Mutating a nanobody against a bacterial HTH cro/C1-type domain-containing protein

The starting design is a 120-residue nanobody modelled against helices and an adjoining loop of its target, a bacterial HTH cro/C1-type domain-containing protein. Every structure and outcome here is computed, with no laboratory measurement behind it.

Target sequence: MSSEKDHRIVCTLDAVLAARGMTLTELSERTGLTMANLSILKTGKARAVRFTTLTAICEALGCQPGDLFAID

Starting binder: QVQLVESGGGMVQPGGSLRLSCAASGFTFSSYLMSWVRRAPGKGPEWVSDIGFTGSYIYYADSVKGRFTISRDNAKNTLYLQMNSLKPEDTALYYCVKVRVRRGKLTDSWGQGTQVTVSS

Co-folded model of the target and the binder:
């Protein structure tokens, strides 16, 4: 059985927000995503993210999904 | 190789209207956040408006909300700013800006700007 491993994906939303001079609250306002959902993603606690969520974030920040994630 | 060419500026009286255009080339226009940024004489740049890749995510600075409308035509690689109810404080050089954050760094490209002058 393939091990059900913890993922090794790290989210770099903090760095993208800093590059734009944008707060998480402002991103929430622009995207309509809840502060809770954004916080879970930002703190690395999310185990999944919807593609529609990725679209909203990327369009608001001017980035691609690959700018939000890396593998450790 | 990235080119952003603004046009449509001019002199108008307070209360007047102008429509700015920005012709884009040298990149895949529909894949980028586009912005209008303005610079008044002797001032630093002031963000005016953002528009997302497909035109669905639109944001305005409070100072222009309700008076300005950003739009894009991805088939024509053109960004627009419709400016209504213009005020003297809107006088500035208006720049079309291609915005990308890559690996946590802002990498933007700017046009040369088009002058808007609002005075009686």
């Amino acid at each position: 059985m393939s091990s059900e491993k913890d993922h090794r994906i790290v989210c770099t939303l903090d760095a993208v927000l800093a590059a734009r001079g944008m707060t998480l609250t402002e991103l929430s306002e622009r995207t309509g995503l809840t502060m809770a959902n954004l916080s879970i993603l930002k703190t690395g606690k999310a185990r999944a993210v919807r593609f529609t969520t990725l679209t909203a974030i990327c369009e608001a920040l001017g980035c691609q999904p690959g700018d939000l994630f890396a593998i450790d | 190789q990235v080119q952003l060419v603004e046009s449509g500026g001019g002199m108008v009286q307070p209360g007047g209207s102008l429509r700015l255009s920005c012709a884009a080339s040298g990149f895949t226009f529909s894949s980028y956040l586009m912005s209008w940024v303005r610079r008044a004489p002797g001032k630093g740049p002031e963000w005016v408006s953002d528009i997302g890749f497909t035109g669905s995510y639109i944001y305005y600075a409070d100072s222009v909300k309700g008076r300005f409308t950003i739009s894009r035509d991805n088939a024509k690689n053109t960004l627009y700013l419709q400016m209504n109810s213009l005020k003297p404080e809107d006088t500035a050089l208006y720049y079309c800006v291609k915005v990308r954050v890559r690996r946590g760094k802002l990498t933007d490209s700017w046009g040369q700007g088009t002058q808007v002058t609002v005075s009686s």

Numbering runs sequentially along each chain, not by an antibody scheme, and all mutations are in the binder. In its CDR2 loop, Asp50 forms salt bridges with target Arg20 and Arg30, Phe53 and Tyr57 lie against target Glu59, and Tyr59 meets target Arg30. CDR1's Leu33 rests on target Gly62. In CDR3, Val101 covers target Val16, Ala19 and Arg20 and makes a backbone hydrogen bond with target Gly62.

1. Q: Do serine 31 to leucine, leucine 33 to valine, aspartate 50 to tyrosine and glycine 104 to tryptophan damage the interface? A: Yes, predicted binding suffers greatly, and the starting design remains the parent sequence. The variant cannot be placed reliably. Tyrosine lacks the charge that pairs Asp50 with target Arg20 and Arg30, and valine has less reach toward target Gly62. Either could matter, as could added bulk at the peripheral positions 31 and 104.

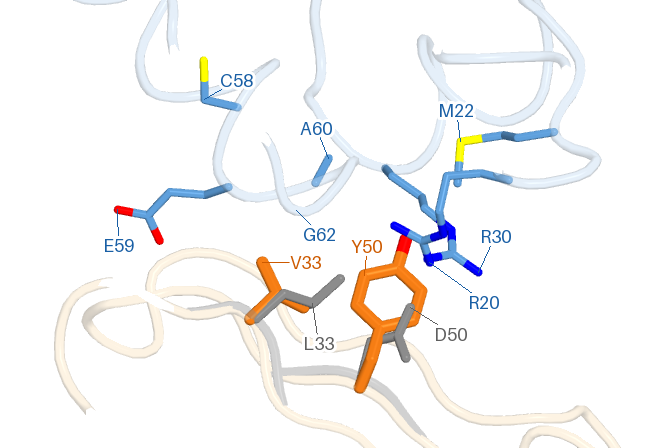
Leucine 33 to valine and aspartate 50 to tyrosine are overlaid on the parent's pose near target Arg20, Arg30 and Gly62, with old side chains gray, new ones orange and target residues blue. These views use one predicted model apiece and draw its polar contacts as dashes; the discussion ignores those that don't recur across predictions.

2. Q: Are phenylalanine 53 to serine, tyrosine 59 to phenylalanine, valine 99 to tryptophan and arginine 102 to histidine positive, negative or null for affinity? A: Strongly negative, by prediction, so the parent sequence stays. No dependable pose emerges. The mutations remove the ring lying on target Glu59 and the hydroxyl that probably bonds to target Arg30's backbone, while tryptophan may crowd target Arg20.

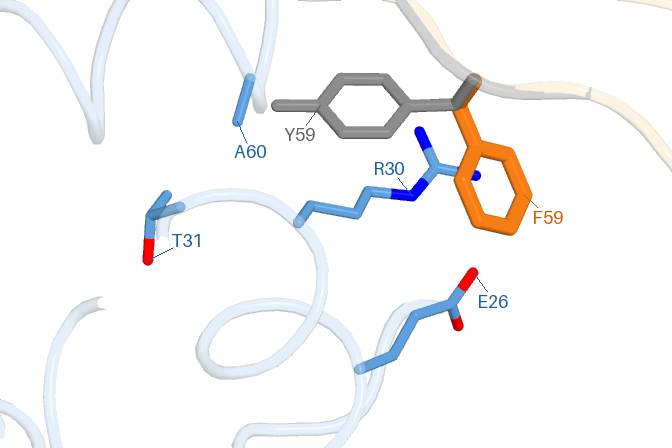
Tyrosine 59 to phenylalanine is overlaid on the parent's pose near target Arg30 and Ala60.

3. Q: Weaker or stronger: the binder with threonine 54 to serine and arginine 103 to glycine? A: Stronger in the prediction, and both carry forward. Where Thr54 only grazes target Glu59, Ser54 hydrogen-bonds to it through backbone and side chain, a plausible source of the gain. Position 103 stays marginal to target Asp67, and binder Tyr57 picks up target Thr31.

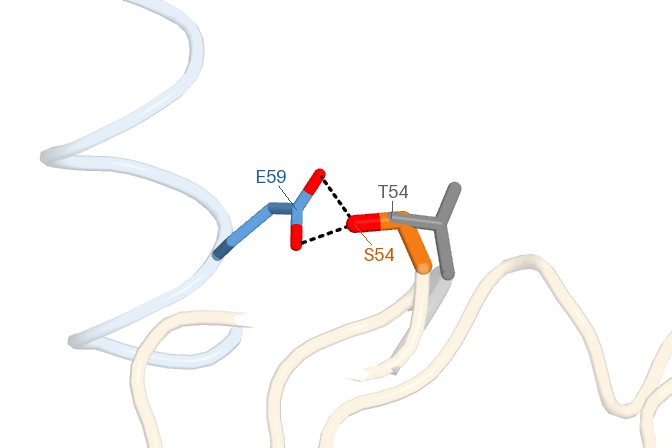
Threonine 54 to serine is shown beside target Glu59.

4. Q: Do phenylalanine 53 to tyrosine and arginine 100 to methionine weaken the interaction? A: Yes, the modelled interaction weakens, and neither is kept. Tyr53 holds target Glu59 but leaves target Cys58. Met100 gives up arginine's salt bridge with target Asp67 and its contact with target Gln64. Binder Ser54 and Tyr57 also lose contacts, so the cost could lie in either loop.

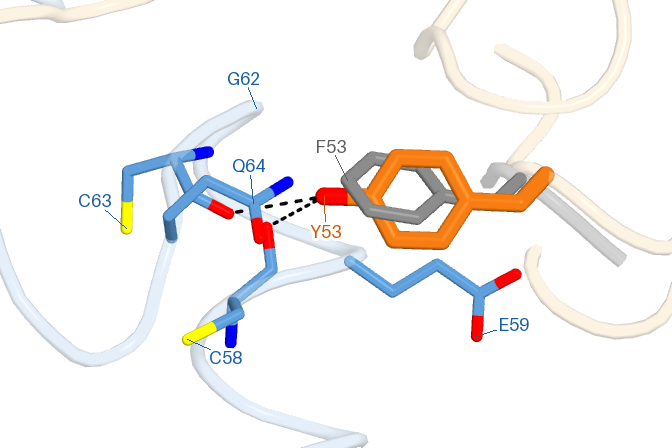
Phenylalanine 53 to tyrosine is shown with target Cys58, Glu59 and Gly62.

5. Q: What happens to affinity with serine 54 to glycine, isoleucine 58 to lysine, valine 99 to serine and lysine 105 to isoleucine? A: Predicted affinity rises, and all four join the parent sequence. Ser99 hydrogen-bonds to target Arg20, where valine simply leaned against it. Binder Phe53, Tyr57 and Tyr59 gain contacts with target Cys63, Thr55 and Ala60, respectively. These gains may outweigh losses that include Ser54's hydrogen bonds and Asp50's bridge to target Arg20. Positions 58 and 105 make little or no contact.

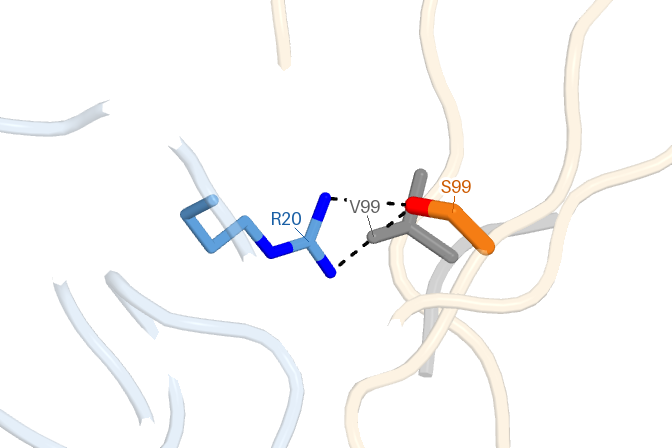
Valine 99 to serine is shown beside target Arg20.

6. Q: Do glycine 54 to alanine and glycine 103 to alanine damage the interface? A: Yes, binding is expected to suffer greatly, and both glycines stay. Position 54 still skims target Glu59, and position 103 keeps the parent's backbone hydrogen bond to target Asp67. Binder Tyr57 leaves target Thr55, but the contacts do not explain so large a drop.

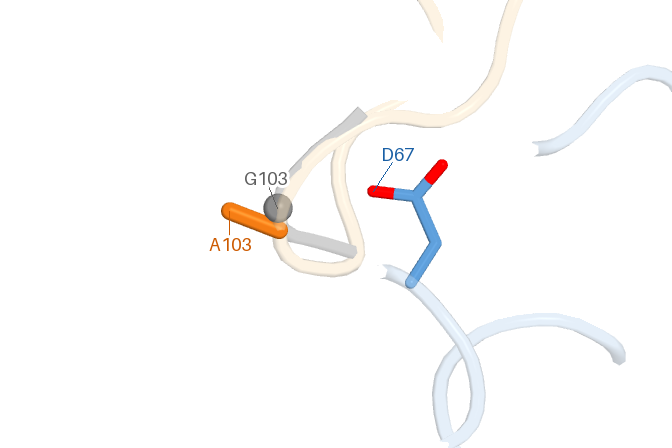
Glycine 103 to alanine is shown beside target Asp67.

7. Q: How do glycine 104 to alanine and isoleucine 105 to lysine rate for affinity: positive, negative or null? A: Very negative, as computed, so both are dropped. The variant has no trustworthy pose. Both parent residues only brush the target near its Ala19, so contacts offer little explanation. CDR3 may need a backbone shape that glycine allows.

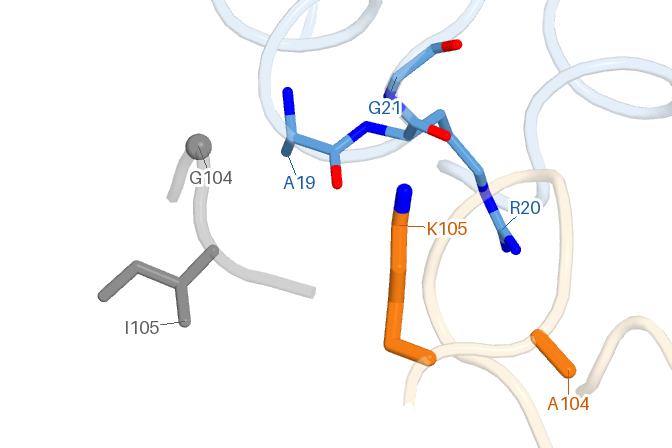
Glycine 104 to alanine and isoleucine 105 to lysine are overlaid on the parent's pose near target Ala19 and Arg20.

8. Q: Weaker or stronger: the binder with leucine 33 to valine and arginine 102 to aspartate? A: Predicted to be much weaker, leaving the parent sequence unchanged. Its placement is uncertain. Valine may fall short of target Gly62, as suspected in trial 1, and aspartate puts a negative charge near target Asp67, which could repel it.

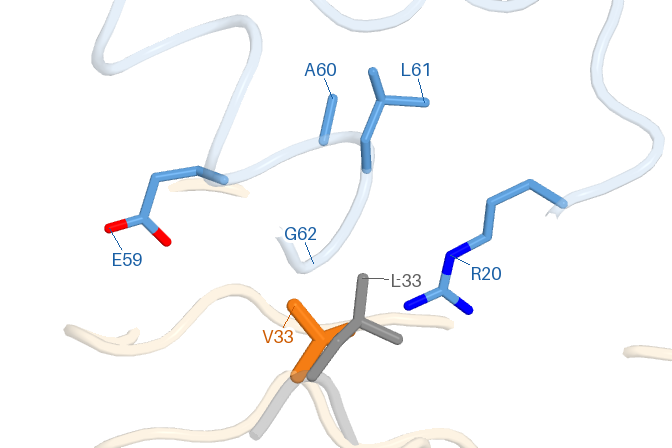
Leucine 33 to valine is overlaid on the parent's pose near target Leu61 and Gly62.

9. Q: Do tyrosine 57 to phenylalanine and arginine 102 to tyrosine weaken the interaction? A: Yes, the predicted interaction weakens sharply, and neither carries forward. No clear binding position emerges. Tyr57 lies across target Thr55, Ala56 and Glu59, a partly polar patch that may suit its hydroxyl. Losing the positive charge near target Asp67 is another possible cause.

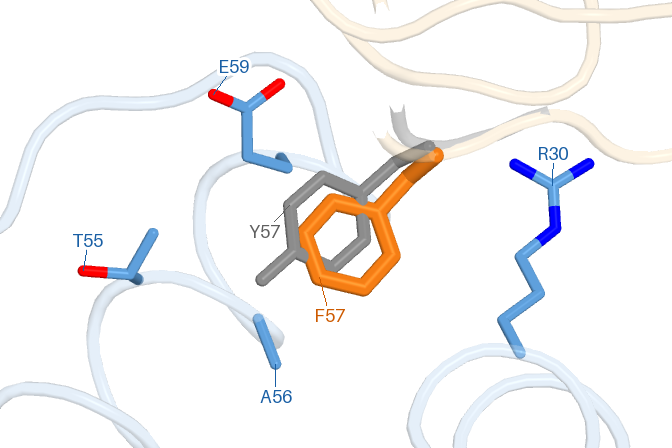
Tyrosine 57 to phenylalanine is overlaid on the parent's pose near target Thr55, Ala56 and Glu59.

10. Q: What happens to affinity with glycine 54 to serine and arginine 100 to methionine? A: Computed affinity falls, so the parent sequence stands. Ser54 regains its bonds to target Glu59, Met100 settles on target Cys63 where arginine made only glancing contacts, and binder Arg102 bridges to target Asp67. Binder Tyr57 loses target Thr55, but the contacts explain the decline poorly. Met100, shared with trial 4, is a suspect.

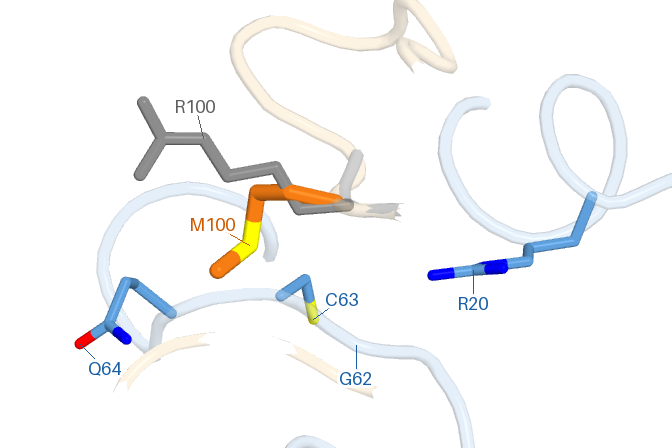
Arginine 100 to methionine is shown with target Gly62, Cys63 and Gln64.

11. Q: Do serine 99 to arginine and arginine 100 to histidine damage the interface? A: Yes, modelled binding suffers badly, and both are discarded. Position 99 loses its hydrogen bond to target Arg20 and brings a like charge near it, while His100 makes no lasting contact. Binder Val101 loses target Ala19 and its backbone bond to target Gly62, suggesting that CDR3 shifts.

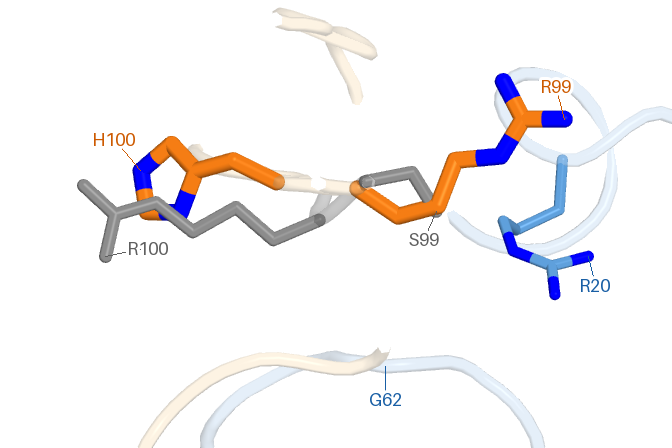
Serine 99 to arginine and arginine 100 to histidine are shown with target Arg20 and Gly62.

12. Q: Are serine 99 to valine and valine 101 to isoleucine positive, negative or null for affinity? A: Strongly negative in the prediction, so neither is kept. Valine's side chain cannot hydrogen-bond to target Arg20. The larger Ile101 reaches target Cys63 but loses target Ala19 and the backbone bond to target Gly62. Here and in trial 11, binder Asp50 regains its bridge to target Arg20, apparently without compensating.

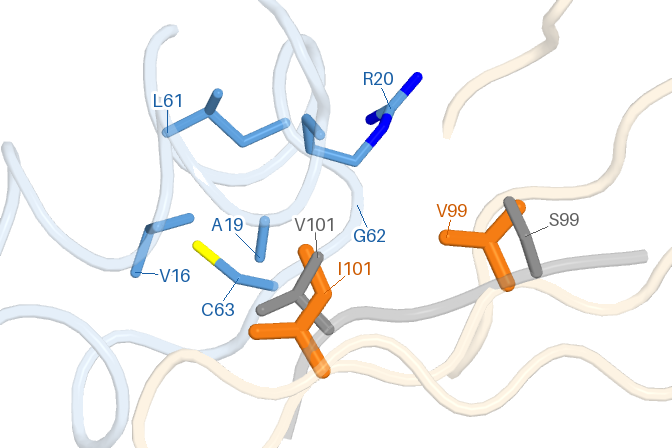
Valine 101 to isoleucine and serine 99 to valine are shown with target Val16, Ala19, Arg20 and Gly62.

13. Q: Weaker or stronger: the binder with glycine 52 to serine, tyrosine 59 to phenylalanine, serine 99 to alanine and leucine 106 to aspartate? A: Far weaker, by prediction, and the parent sequence stays. The pose is unreliable. Positions 59 and 99 lose hydroxyls beside target Arg30 and Arg20, and aspartate replaces the hydrophobic leucine covering target Ala19 and Arg20. Any of the mutations could contribute.

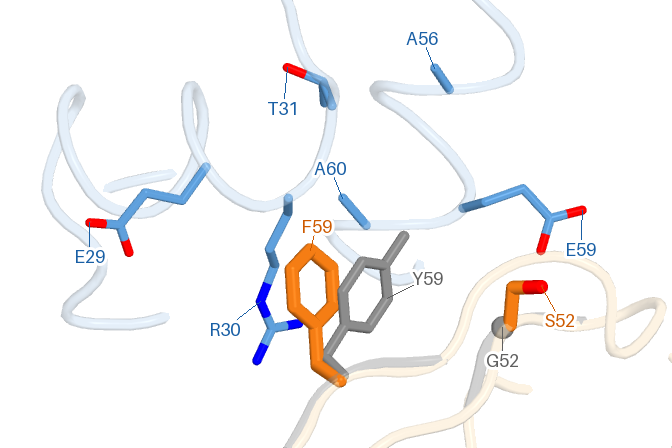
Tyrosine 59 to phenylalanine and glycine 52 to serine are overlaid on the parent's pose near target Arg30, Glu59 and Ala60.

14. Q: Do phenylalanine 53 to isoleucine and tyrosine 59 to glutamate weaken the interaction? A: Yes, the computed interaction weakens severely, and both are dropped. The binder finds no convincing position. It loses one ring spanning target Glu59, Gly62 and Cys63 and another against target Arg30 and Ala60. Broad aromatic surfaces may matter more here than an extra charge opposite arginine.

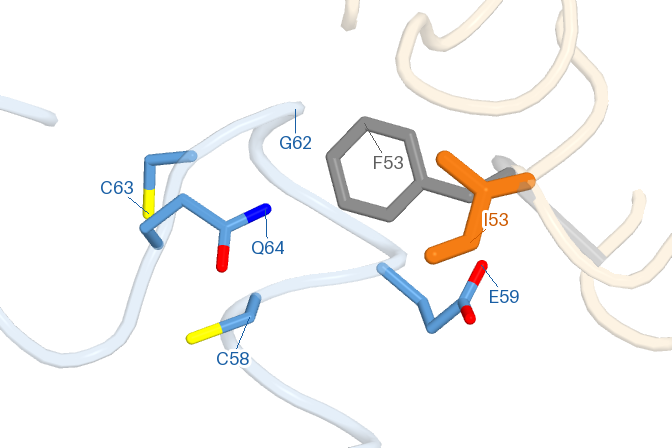
Phenylalanine 53 to isoleucine is overlaid on the parent's pose near target Glu59, Gly62 and Cys63.

15. Q: What happens to affinity with glycine 54 to serine and aspartate 108 to glutamate? A: Predicted affinity rises, and both enter the parent sequence. Ser54 replaces glycine's faint contact with backbone and side-chain hydrogen bonds to target Glu59. Position 108 has no steady contact before or after, so serine is the likelier contributor, though it is not tested alone.

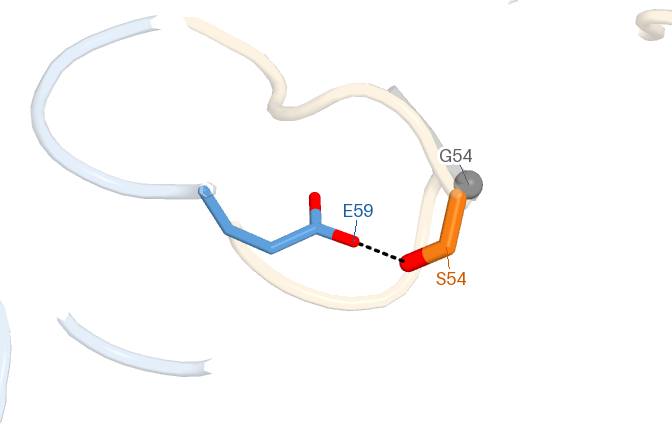
Glycine 54 to serine is shown beside target Glu59.

16. Q: Do leucine 33 to tyrosine and phenylalanine 53 to arginine damage the interface? A: Yes, binding is predicted to suffer greatly, and neither is kept. Tyr33 reaches beyond target Gly62 to hydrogen-bond with target Arg30 and Ala60, while Arg53 trades aromatic packing for a salt bridge with target Glu59 and a bond to target Cys63's backbone. However, binder Ser54 loses its side-chain bond and Asp50 its packing against target Arg30. The new polar contacts may come at the expense of fit.

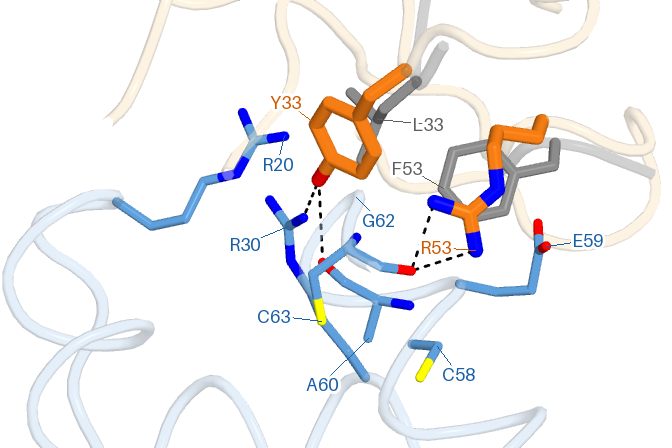
Leucine 33 to tyrosine and phenylalanine 53 to arginine are shown with target Arg30, Glu59, Ala60 and Cys63.

The best design comes from trial 15, with a confidently modelled interface and far better predicted binding than the start. It differs from the starting binder by Ser54, Lys58, Ser99, Gly103, Ile105 and Glu108.

Final binder: QVQLVESGGGMVQPGGSLRLSCAASGFTFSSYLMSWVRRAPGKGPEWVSDIGFSGSYKYYADSVKGRFTISRDNAKNTLYLQMNSLKPEDTALYYCVKSRVRGGILTESWGQGTQVTVSS

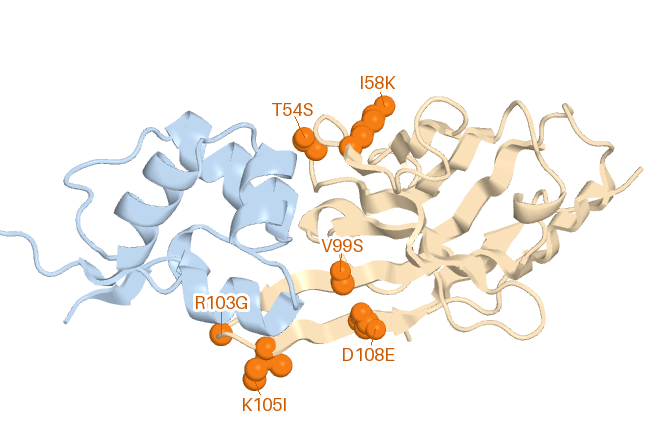
The whole final complex shows the target in pale blue, the binder in pale orange and side chains that differ from the start as orange spheres.

Against this target, the predictions favor an aromatic CDR2, with Phe53 and Tyr57 around target Glu59 and Tyr59 against target Arg30. Alongside these rings they favor a small hydrogen-bonding serine at 54, an acidic Asp50 opposite target Arg30, and Leu33 on target Gly62. In CDR3, they favor a small polar Ser99 beside target Arg20 and hydrophobic Val101 and Leu106 over target Ala19 and Arg20, with backbone bonds from Val101 to target Gly62 and from Gly103 to target Asp67.

They disfavor replacing the CDR2 rings, resizing Leu33 or Val101, enlarging Gly103 or Gly104, and removing Arg100 or Arg102, even where direct contact is slight. Because every trial combines mutations, each single-position preference remains an inference.